# Antibody variants against a Thiothrix TerB family protein

The target is a TerB family tellurite resistance protein from an unclassified Thiothrix.

Target sequence: MGFFDSFRKQQKPEFTCNEDAVITLMVAMGSIDGELDQNELLALVGLARVNTSLNGASLERSFQFAVKYLKANGAAQSAVDAFSYLPGELHATALSFACLVTMADGVVTNEEESKLMELAEVSNLSEAESQAVINTCIAIMKPVA

Starting Fv, numbered sequentially along each chain: VH: EVQLQESGPSLVKPSQTLSLTCSVTGDSISRHKWSWIRKFPGNKLEYMGYIAATGNTAYHPSLKSRISITRDTSKNQHYLQLSSVTTEDTATYYCANMYREYWGEGTLVTVSA VL: DIVLTQSPATLSVTPGDSVSLSCRASQSVDQFLHWYQQKSHESPRLLIKYTTTLESGIPSRFSGSGSGTDFTLSINSVETEDFGMYFCQQTYDKIHTFGGGTKLEIK

Co-folded model of the target and the binder:
């Protein structure tokens, strides 16, 4: 048929709710290649469930959506798309989840903090708002033992 | 290296809309916040506003009713429109990245009858 | 609106002098205070970011200090190329503001 048939036109996923956008940002920050093994999925689900809107049976669907979205668009574009979809009042919430996912192993390097500030530039947050979110997340994720 | 260049008319009549273009090379405008700043005669700088990577904008409160910042990511350009100008809008207009060191060369816009 | 007040308005010095330029904020801007130099017919050039961090390519005779509401740009042994306008800027809130500037001129 044609060269383009082997590259088959992909139907690009589109966000239909805020939950999918937040979960897509979390998966973009928490996966190496958009693949999640069971332990990684359980960890991300645990972090998501601290928010009452991110629970129930729809959460699994949101993670499935997010993996597909990331594979189609890549991590950087997925972050921009998620912030573009979310209302500005949720940008601090979204950044907080991205930070918690990035910091999940309990050790925050200067490199990780710099990457989070670069992600925050995608949002409409001020520098002061972004730094406050990141500092709070650093404090929360500090190992207690 | 990132470079910014302003372009547009140097003379605008009162009550018209001032329209300027910022062309960016060396980086994608879709990943950063981009600003417009103006310098009045007498060396006073005013931050006019920005456009975020999301397309959302924030404007100086004194300009909020007259200003629009937009972009075209396919051309790697962002734009300033300032409506209902008066002679007090005469200034050198700069585009700049919000958090980085890159400024355009500036373009003098004179508003006169 | 965060107002930044720079003093003095004009500072006349001889090359080799050491000088300090003041910027005072109407409310705390934490560390989000930056310093720019602007020479005639040029665009502003960032010198110091986040109060104390020297921008790449800027001579080490420039330094910044302060916090909260009171900030200082220092130039150790002024050189002839240092004459011009100096502005502070805050980026604490979404709408940045600039100080009124200090003109550094040859005595």
């Amino acid at each position: 048929m044609g060269f383009f048939d082997s590259f088959r036109k992909q139907q690009k996923p589109e966000f239909t709710c805020n939950e999918d956008a937040v979960i897509t940002l979390m998966v973009a920050m928490g996966s190496i290649d958009g693949e999640l093994d069971q332990n990684e999925l359980l960890a991300l689900v645990g972090l998501a469930r601290v928010n009452t809107s991110l629970n129930g049976a729809s959460l699994e669907r949101s993670f499935q959506f997010a993996v597909k979205y990331l594979k189609a668009n890549g991590a950087a574009q997925s972050a921009v798309d998620a912030f573009s979809y979310l209302p500005g009042e949720l940008h601090a919430t979204a950044l907080s989840f991205a930070c918690l996912v990035t910091m999940a192993d309990g050790v925050v390097t200067n490199e990780e903090e710099s990457k989070l500030m670069e992600l925050a530039e995608v949002s409409n947050l001020s520098e002061a708002e972004s730094q406050a979110v990141i500092n709070t997340c650093i404090a929360i994720m500090k190992p207690v033992a | 290296e990132v470079q910014l260049q302003e372009s547009g008319p140097s003379l605008v009549k009162p009550s018209q809309t001032l329209s300027l273009t910022c062309s960016v090379t060396g980086d994608s405008i879709s990943r950063h916040k981009w600003s417009w700043i103006r310098k009045f005669p007498g060396n006073k700088l005013e931050y006019m506003g920005y456009i975020a990577a999301t397309g959302n904008t924030a404007y100086h409160p004194s300009l909020k009713s007259r200003i629009s910042i937009t972009r075209d990511t396919s051309k790697n350009q962002h734009y300033l429109q300032l409506s209902s100008v008066t002679t007090e809008d005469t200034a050198t207009y700069y585009c700049a990245n919000m958090y980085r060191e890159y400024w355009g060369e500036g373009t003098l816009v004179t508003v006169s009858a | 609106d965060i107002v930044l007040t720079q003093s003095p308005a004009t500072l006349s010095v001889t090359p080799g002098d050491s000088v300090s330029l003041s910027c005072r904020a109407s409310q705390s801007v934490d560390q989000f205070l930056h310093w720019y130099q602007q020479k005639s017919h040029e665009s502003p050039r960032l010198l110091i970011k986040y109060t104390t961090t020297l921008e790449s390519g800027i001579p080490s005779r420039f330094s910044g200090s302060g916090s909260g509401t009171d900030f200082t740009l220092s130039i150790n042994s002024v050189e002839t190329e240092d004459f011009g306008m100096y502005f502070c800027q805050q980026t604490y809130d979404k709408i940045h503001t600039f100080g009124g500037g200090t003109k550094l001129e040859i005595k």

All structures here are computed, so every effect on binding is a prediction rather than a measurement.

## 1. VH T54W/Y99N

This step enlarges Thr54 in CDR-H2 and replaces the aromatic Tyr99 in CDR-H3 with a small amide. Neither has assignable contacts, because the starting design cannot be placed reliably on the target.

The variant ranks worse. Its placement is also uncertain, so contacts offer no explanation, and the starting design remains the current lead.

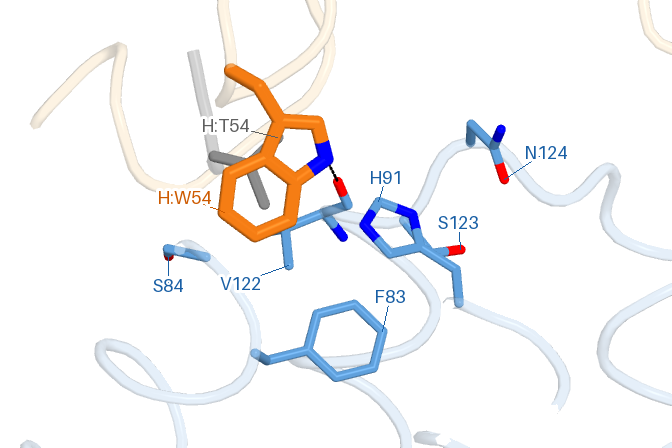
VH T54W near target Phe83, Ser84 and Asn124, with the old side chain gray, the new one orange and target residues blue. Throughout, dashed lines are the polar contacts of just the one model drawn; only those that persist from model to model count as bonds in the text.

## 2. VH Y50T/A53L

VH Tyr50 loses its ring while VH Ala53 gains bulk. Both lie in CDR-H2, and their partners on the target are unknown.

Predicted binding is reduced. There is still no trustworthy pose from which to read a cause, and both swaps are dropped.

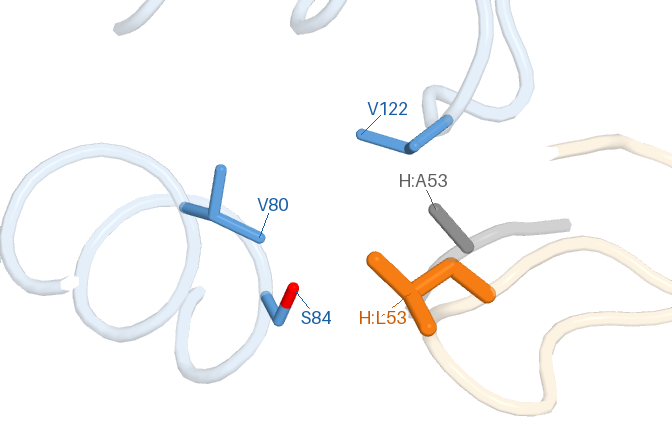
VH A53L with target Val80, Ser84 and Val122.

## 3. VH R31L/N56A

Arg31 in CDR-H1 and Asn56 in CDR-H2, neither with defined contacts, give way to nonpolar residues.

The modelled interface improves, and this variant becomes the current lead. A credible pose emerges, with VH Leu31 against target Ala76 and VH Ala56 grazing target Asn124. Leucine plausibly suits the small nonpolar surface of that helical alanine better than a charged arginine does, although either swap could supply the gain.

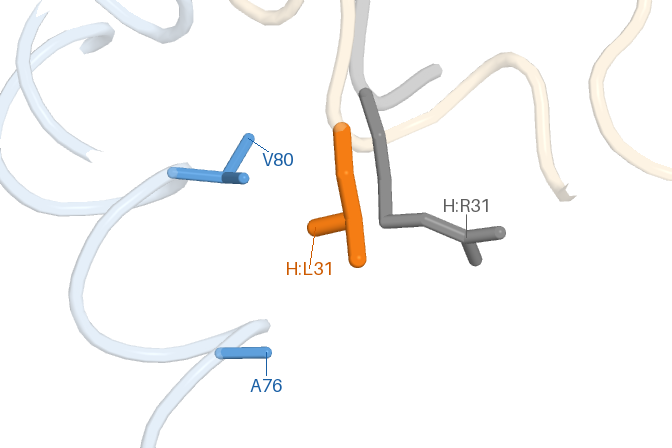
VH R31L beside target Ala76 and Val80.

## 4. VH K33E/VL F32Y

VH Lys33 in CDR-H1 lies against target Glu121, hydrogen bonds to it through its own backbone, and also bonds to the backbone of target Ser123 and Leu125. VL Phe32 in CDR-L1 covers target Glu127, Ala128 and Gln131.

The variant ranks far worse than the current lead, and its pose is no longer reliable. Charge reversal is the likelier cause: glutamate would repel Glu121, and its side chain cannot donate hydrogen bonds to backbone carbonyls. The added tyrosine hydroxyl may also contribute.

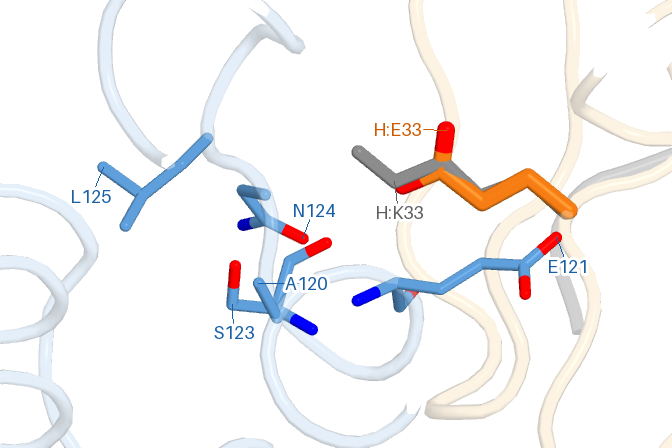
VH K33E, laid onto the earlier design's pose, with target Glu121, Ser123 and Leu125.

## 5. VH T54R/VL K94I

VH Thr54 rests on target Phe83 and Ser84 and hydrogen bonds to target Asn124. VL Lys94 in CDR-L3 follows the target loop, bonding to the Asn124 backbone and contacting Leu125 and Ser126.

The pair is predicted to be strongly deleterious, leaving no dependable pose. Arginine may be too long for the threonine's site, while isoleucine has no polar group to offer the loop. Their effects cannot be separated.

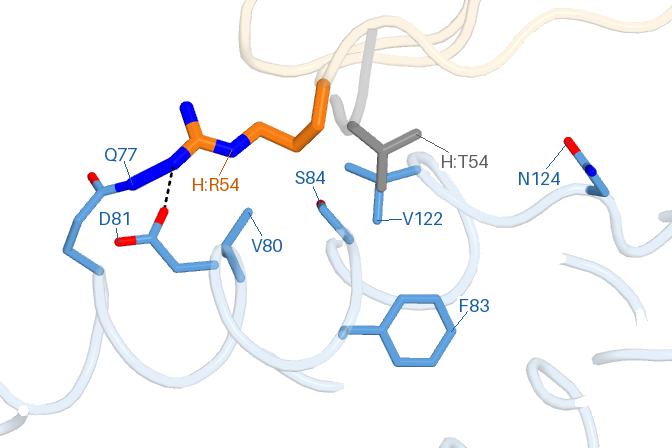
VH T54R among target Val80, Phe83, Ser84 and Asn124.

## 6. VH A53Y/VL Y50R

VH Ala53 sits against target Val122, and VL Tyr50 in CDR-L2 hydrogen bonds to target Glu127.

Predicted binding falls sharply, and the model cannot settle on a placement. Leucine at VH 53 also appeared in an inferior variant in step 2, so space there may be limited. Arginine could in principle pair with Glu127, but that prospect does not rescue this combination.

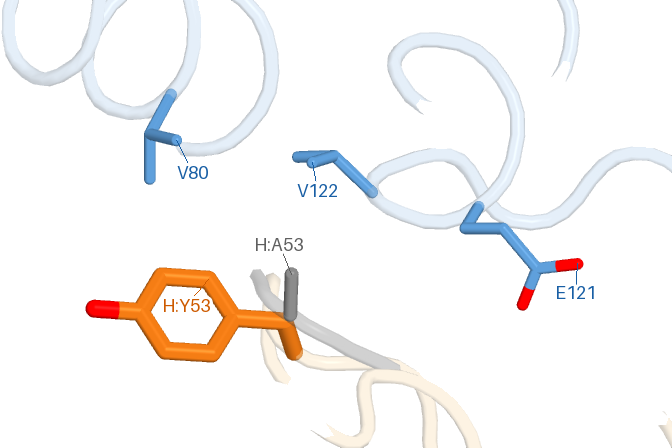
VH A53Y near target Val80, Glu121 and Val122.

## 7. VH S30G/A52L

Both original residues make only marginal contact: Ser30 in CDR-H1 with target Val80, and Ala52 in CDR-H2 with target Ser123 and Asn124.

The design ranks much worse and loses its defined pose. Light contact need not mean spare room, and leucine may crowd the target loop. Added flexibility from glycine is another possibility.

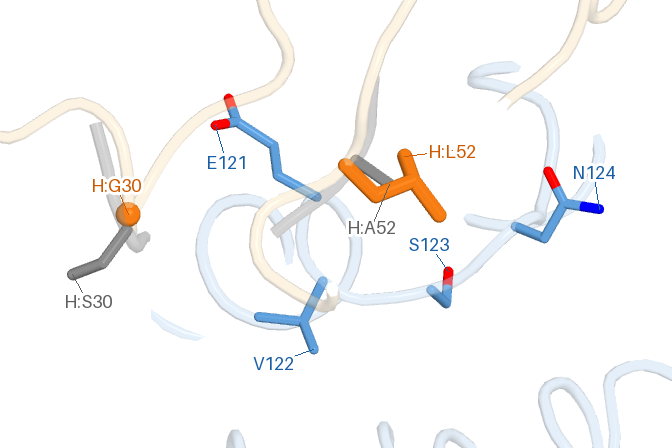
VH A52L and S30G with target Glu121, Val122, Ser123 and Asn124.

## 8. VH Y99F/VL T91S

VH Tyr99 lies against target Glu121 and Glu127, while VL Thr91 in CDR-L3 hydrogen bonds to Glu127. The swaps remove a hydroxyl and a methyl group, respectively.

Predicted binding is greatly improved, making this the current lead. VH Phe99 now rests along a target helix at Met117, Glu118 and Glu121, and VL Ser91 keeps the bond to Glu127. Salt bridges also form from VH Lys33 to Glu121 and from VH Arg100 to Glu118.

Without its hydroxyl, the ring probably settles more easily on methionine and the aliphatic parts of the glutamates, letting nearby charges pair. The serine may share the credit.

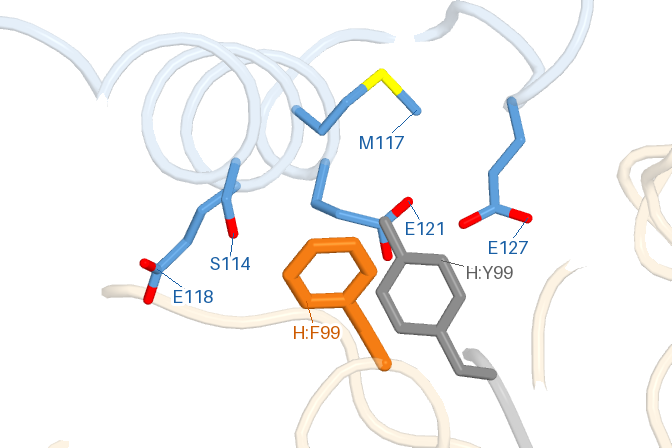
VH Y99F with target Met117, Glu118, Glu121 and Glu127.

## 9. VH S30G/E101N

VH Ser30 now brushes target Gln77 and Val80. VH Glu101 in CDR-H3 has no persistent partner on the target.

The variant ranks better and takes over as the current lead. Gly30 just reaches Val80 and Asn101 makes no lasting contact, so contacts do not explain the gain. Removing a negative charge may help against this glutamate-rich surface. Since S30G is tolerated here, A52L looks the likelier problem in step 7, although the background differs.

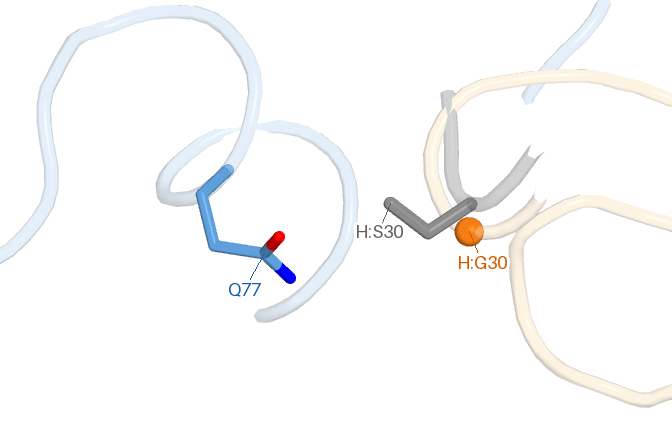
VH S30G near target Gln77.

## 10. VH T54N/F99K

VH Thr54 contacts target Phe83 and Ser84, and VH Phe99 covers target Met117, Glu118 and Glu121.

The modelled interface deteriorates markedly. Asn54 retains Ser84 but loses Phe83, and VH Ala53 comes away from target Val80. Lys99 still touches Glu121 and forms a salt bridge with target Glu127, but leaves Met117 and Glu118. VH Tyr50 and Ala56 pick up contacts with target Asn124. The new interactions apparently cannot repay the lost nonpolar packing.

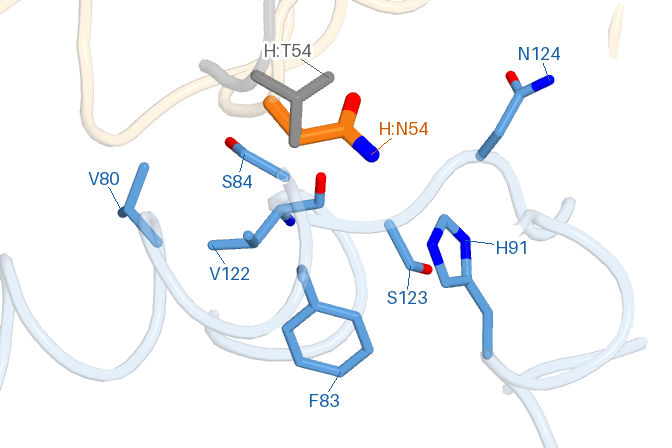
VH T54N with target Val80, Phe83, Ser84 and Asn124.

## 11. VL F32Y/H34R

In CDR-L1, Phe32 lies across target Glu127, Ala128 and Gln131, whereas His34 only skims Glu127.

This variant is inferior by the score. Tyr32 preserves the ring's contacts and Arg34 makes a salt bridge with Glu127, but VL Tyr50 loses its hydrogen bond and packing there. Arginine seems to displace an existing partner of the glutamate. F32Y was also present in step 4, so a cost from the hydroxyl remains possible.

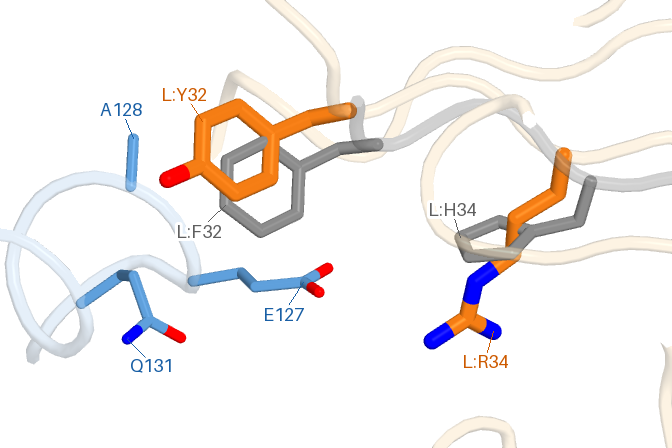
VL F32Y and H34R with target Glu127, Ala128 and Gln131.

## 12. VH G30K/F99Y

VH Gly30, in slight contact with target Val80, becomes lysine. VH Phe99, set against target Met117, Glu118 and Glu121, regains its hydroxyl.

The swaps are predicted to be deleterious. Lys30 hydrogen bonds to target Gln77, but VH Leu31 loses its contact with that residue. Tyr99 keeps only Glu121. This mirrors step 8 and supports the inference that the Met117 patch prefers a wholly nonpolar ring, though the lysine may add to the loss.

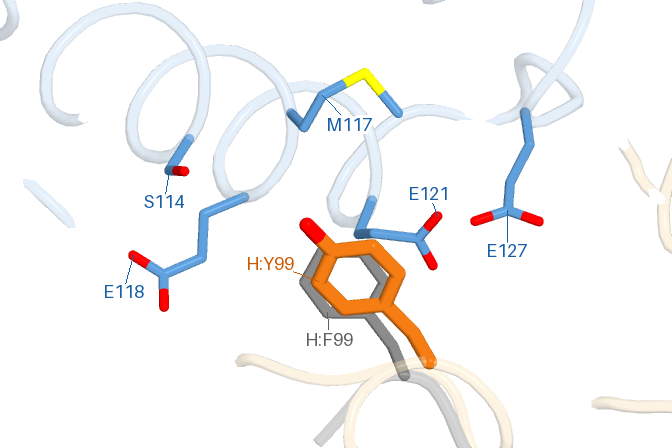
VH F99Y beside target Met117, Glu118 and Glu121.

## 13. VH R100G/VL Y50E

VH Arg100 in CDR-H3 forms a salt bridge with target Glu118. VL Tyr50 both leans on target Glu127 and hydrogen bonds to it.

Predicted binding is severely reduced, and no pose is convincing. The changes remove a favorable charge pair and put an acid next to Glu127, either of which could be costly. Neither charge has fared well at VL 50, suggesting that the tyrosine's ring and hydroxyl matter.

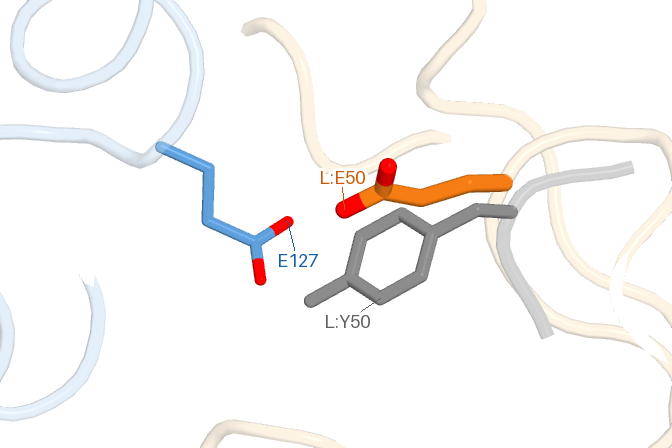
VL Y50E next to target Glu127.

## 14. VH T54R/VL Y92W

VH Thr54 sits on target Phe83 and Ser84, and VL Tyr92 in CDR-L3 rests on target Ala128. Both grow larger.

The variant ranks far worse, and the binder shifts. Arg54 contacts target Tyr85 and Leu86 and bonds to the Tyr85 backbone. Trp92 stays on Ala128, adding a hydrogen bond between their backbones. VH Lys33, Tyr50 and Ala56 gain contacts around target Ser123 and Asn124.

However, Lys33 loses its salt bridge with target Glu121, and VH Leu31 leaves target Ala76 and Gln77. Extra bulk probably forces a poorer arrangement, consistent with the other enlargements at VH 54.

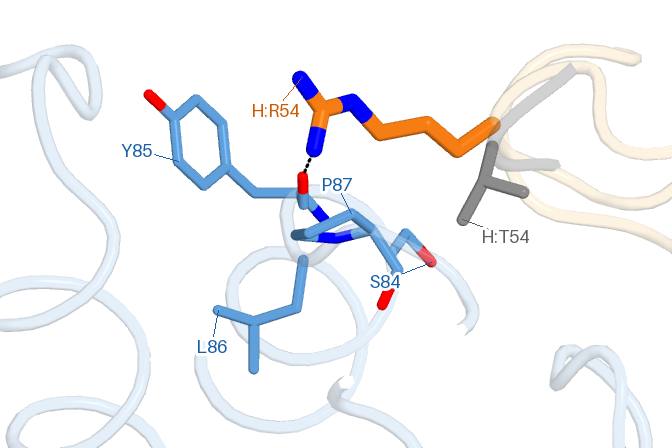
VH T54R with target Ser84, Tyr85 and Leu86, showing the old binder laid onto the new pose.

## 15. VH G30P/VL S91Y

VH Gly30 lies at the edge of target Val80, and VL Ser91 hydrogen bonds to target Glu127.

A large drop in predicted binding follows. Pro30 has no stable contact, and VH Leu31 loses target Gln77. Tyr91 presses on Glu127 without the hydrogen bond, while VL Tyr50 loses its hold on that glutamate. New contacts from VH His32 to target Glu118 and Glu121, and from VH Lys33 to the target Ser123 backbone, do not compensate. The ring likely crowds a site suited to a small hydroxyl residue, and proline may distort CDR-H1.

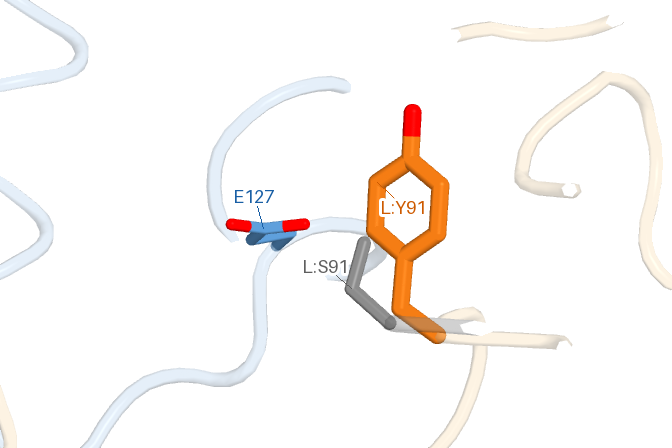
VL S91Y beside target Glu127.

## 16. VH L31V/VL K94N

VH Leu31 contacts target Ala76 and Gln77. VL Lys94 bonds to the target Asn124 backbone and runs along Leu125 and Ser126. Both are shortened.

The design ranks worse. Val31 keeps Ala76 but trades Gln77 for target Val80. Asn94 preserves the backbone bond and the Ser126 contact but loses Leu125. Reach may matter at both positions, and the loss of positive charge could also count.

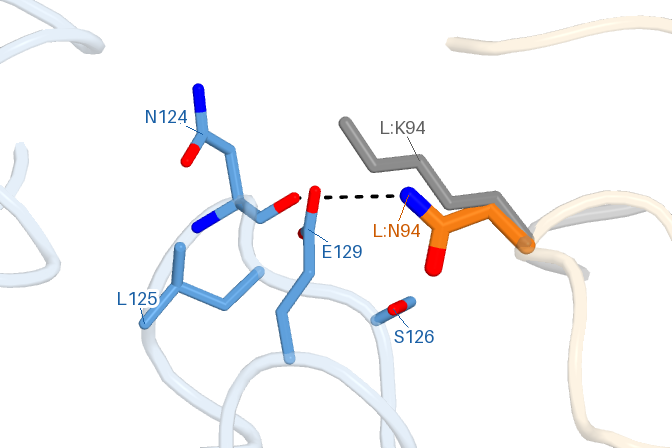
VL K94N with target Asn124, Leu125 and Ser126.

## 17. VH L31H/R100T

VH Leu31 lies against target Ala76 and Gln77, and VH Arg100 pairs with target Glu118.

The modelled interface deteriorates. His31 hydrogen bonds to Gln77 in place of leucine's packing, and Thr100 has no sustained contact. As in step 13, removing the arginine accompanies a decline, which suggests that its salt bridge is useful, though neither step isolates it.

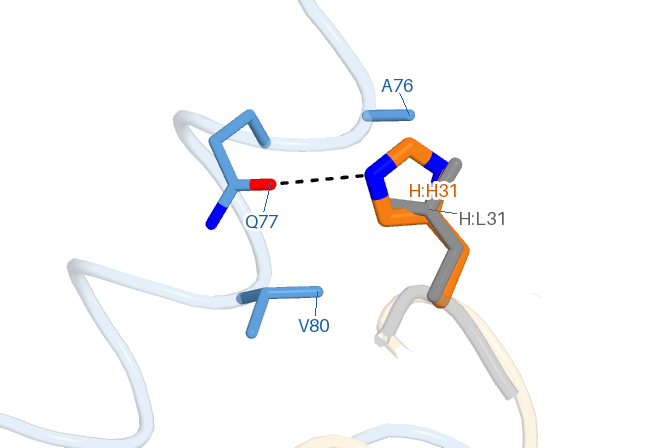
VH L31H with target Ala76, Gln77 and Val80.

## The best design and what the target wants

The best design comes from step 9 and carries VH S30G/R31L/N56A/Y99F/E101N and VL T91S. It ranks far better than the start, and its interface is predicted with confidence.

Final sequence: VH: EVQLQESGPSLVKPSQTLSLTCSVTGDSIGLHKWSWIRKFPGNKLEYMGYIAATGATAYHPSLKSRISITRDTSKNQHYLQLSSVTTEDTATYYCANMFRNYWGEGTLVTVSA VL: DIVLTQSPATLSVTPGDSVSLSCRASQSVDQFLHWYQQKSHESPRLLIKYTTTLESGIPSRFSGSGSGTDFTLSINSVETEDFGMYFCQQSYDKIHTFGGGTKLEIK

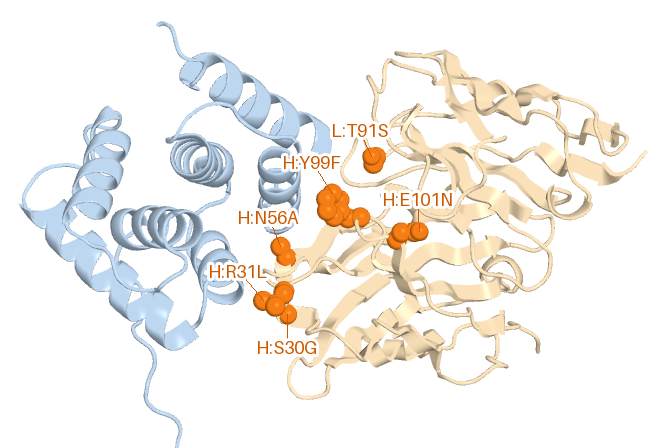
The whole final complex, with the target pale blue, the binder pale orange and side chains that differ from the start as orange spheres.

Because swaps came in pairs, individual preferences remain inferences. On the target helix spanning Ala76 to Ser84, the predictions favor leucine at VH 31 against Ala76 and Gln77, alanine at VH 53 against Val80, and a compact threonine at VH 54 against Phe83 and Ser84. On the helix bearing Met117, they favor a nonpolar ring at VH 99, with VH Lys33 and Arg100 supplying positive charges for target Glu121 and Glu118.

Target Glu127 is best served in the models by neutral hydrogen bond donors: tyrosine at VL 50 and a small serine at VL 91. Aromatic VL Phe32 and Tyr92 cover the adjoining helix around target Ala128, while the long polar side chain of VL Lys94 follows the target loop from Asn124 to Ser126.

The predictions disfavor acids facing the target's glutamates, added bulk at VH 52 to 54 or VL 91, and polar groups at VH 99. They also argue against gaining a salt bridge or hydrogen bond at the expense of packing already in place.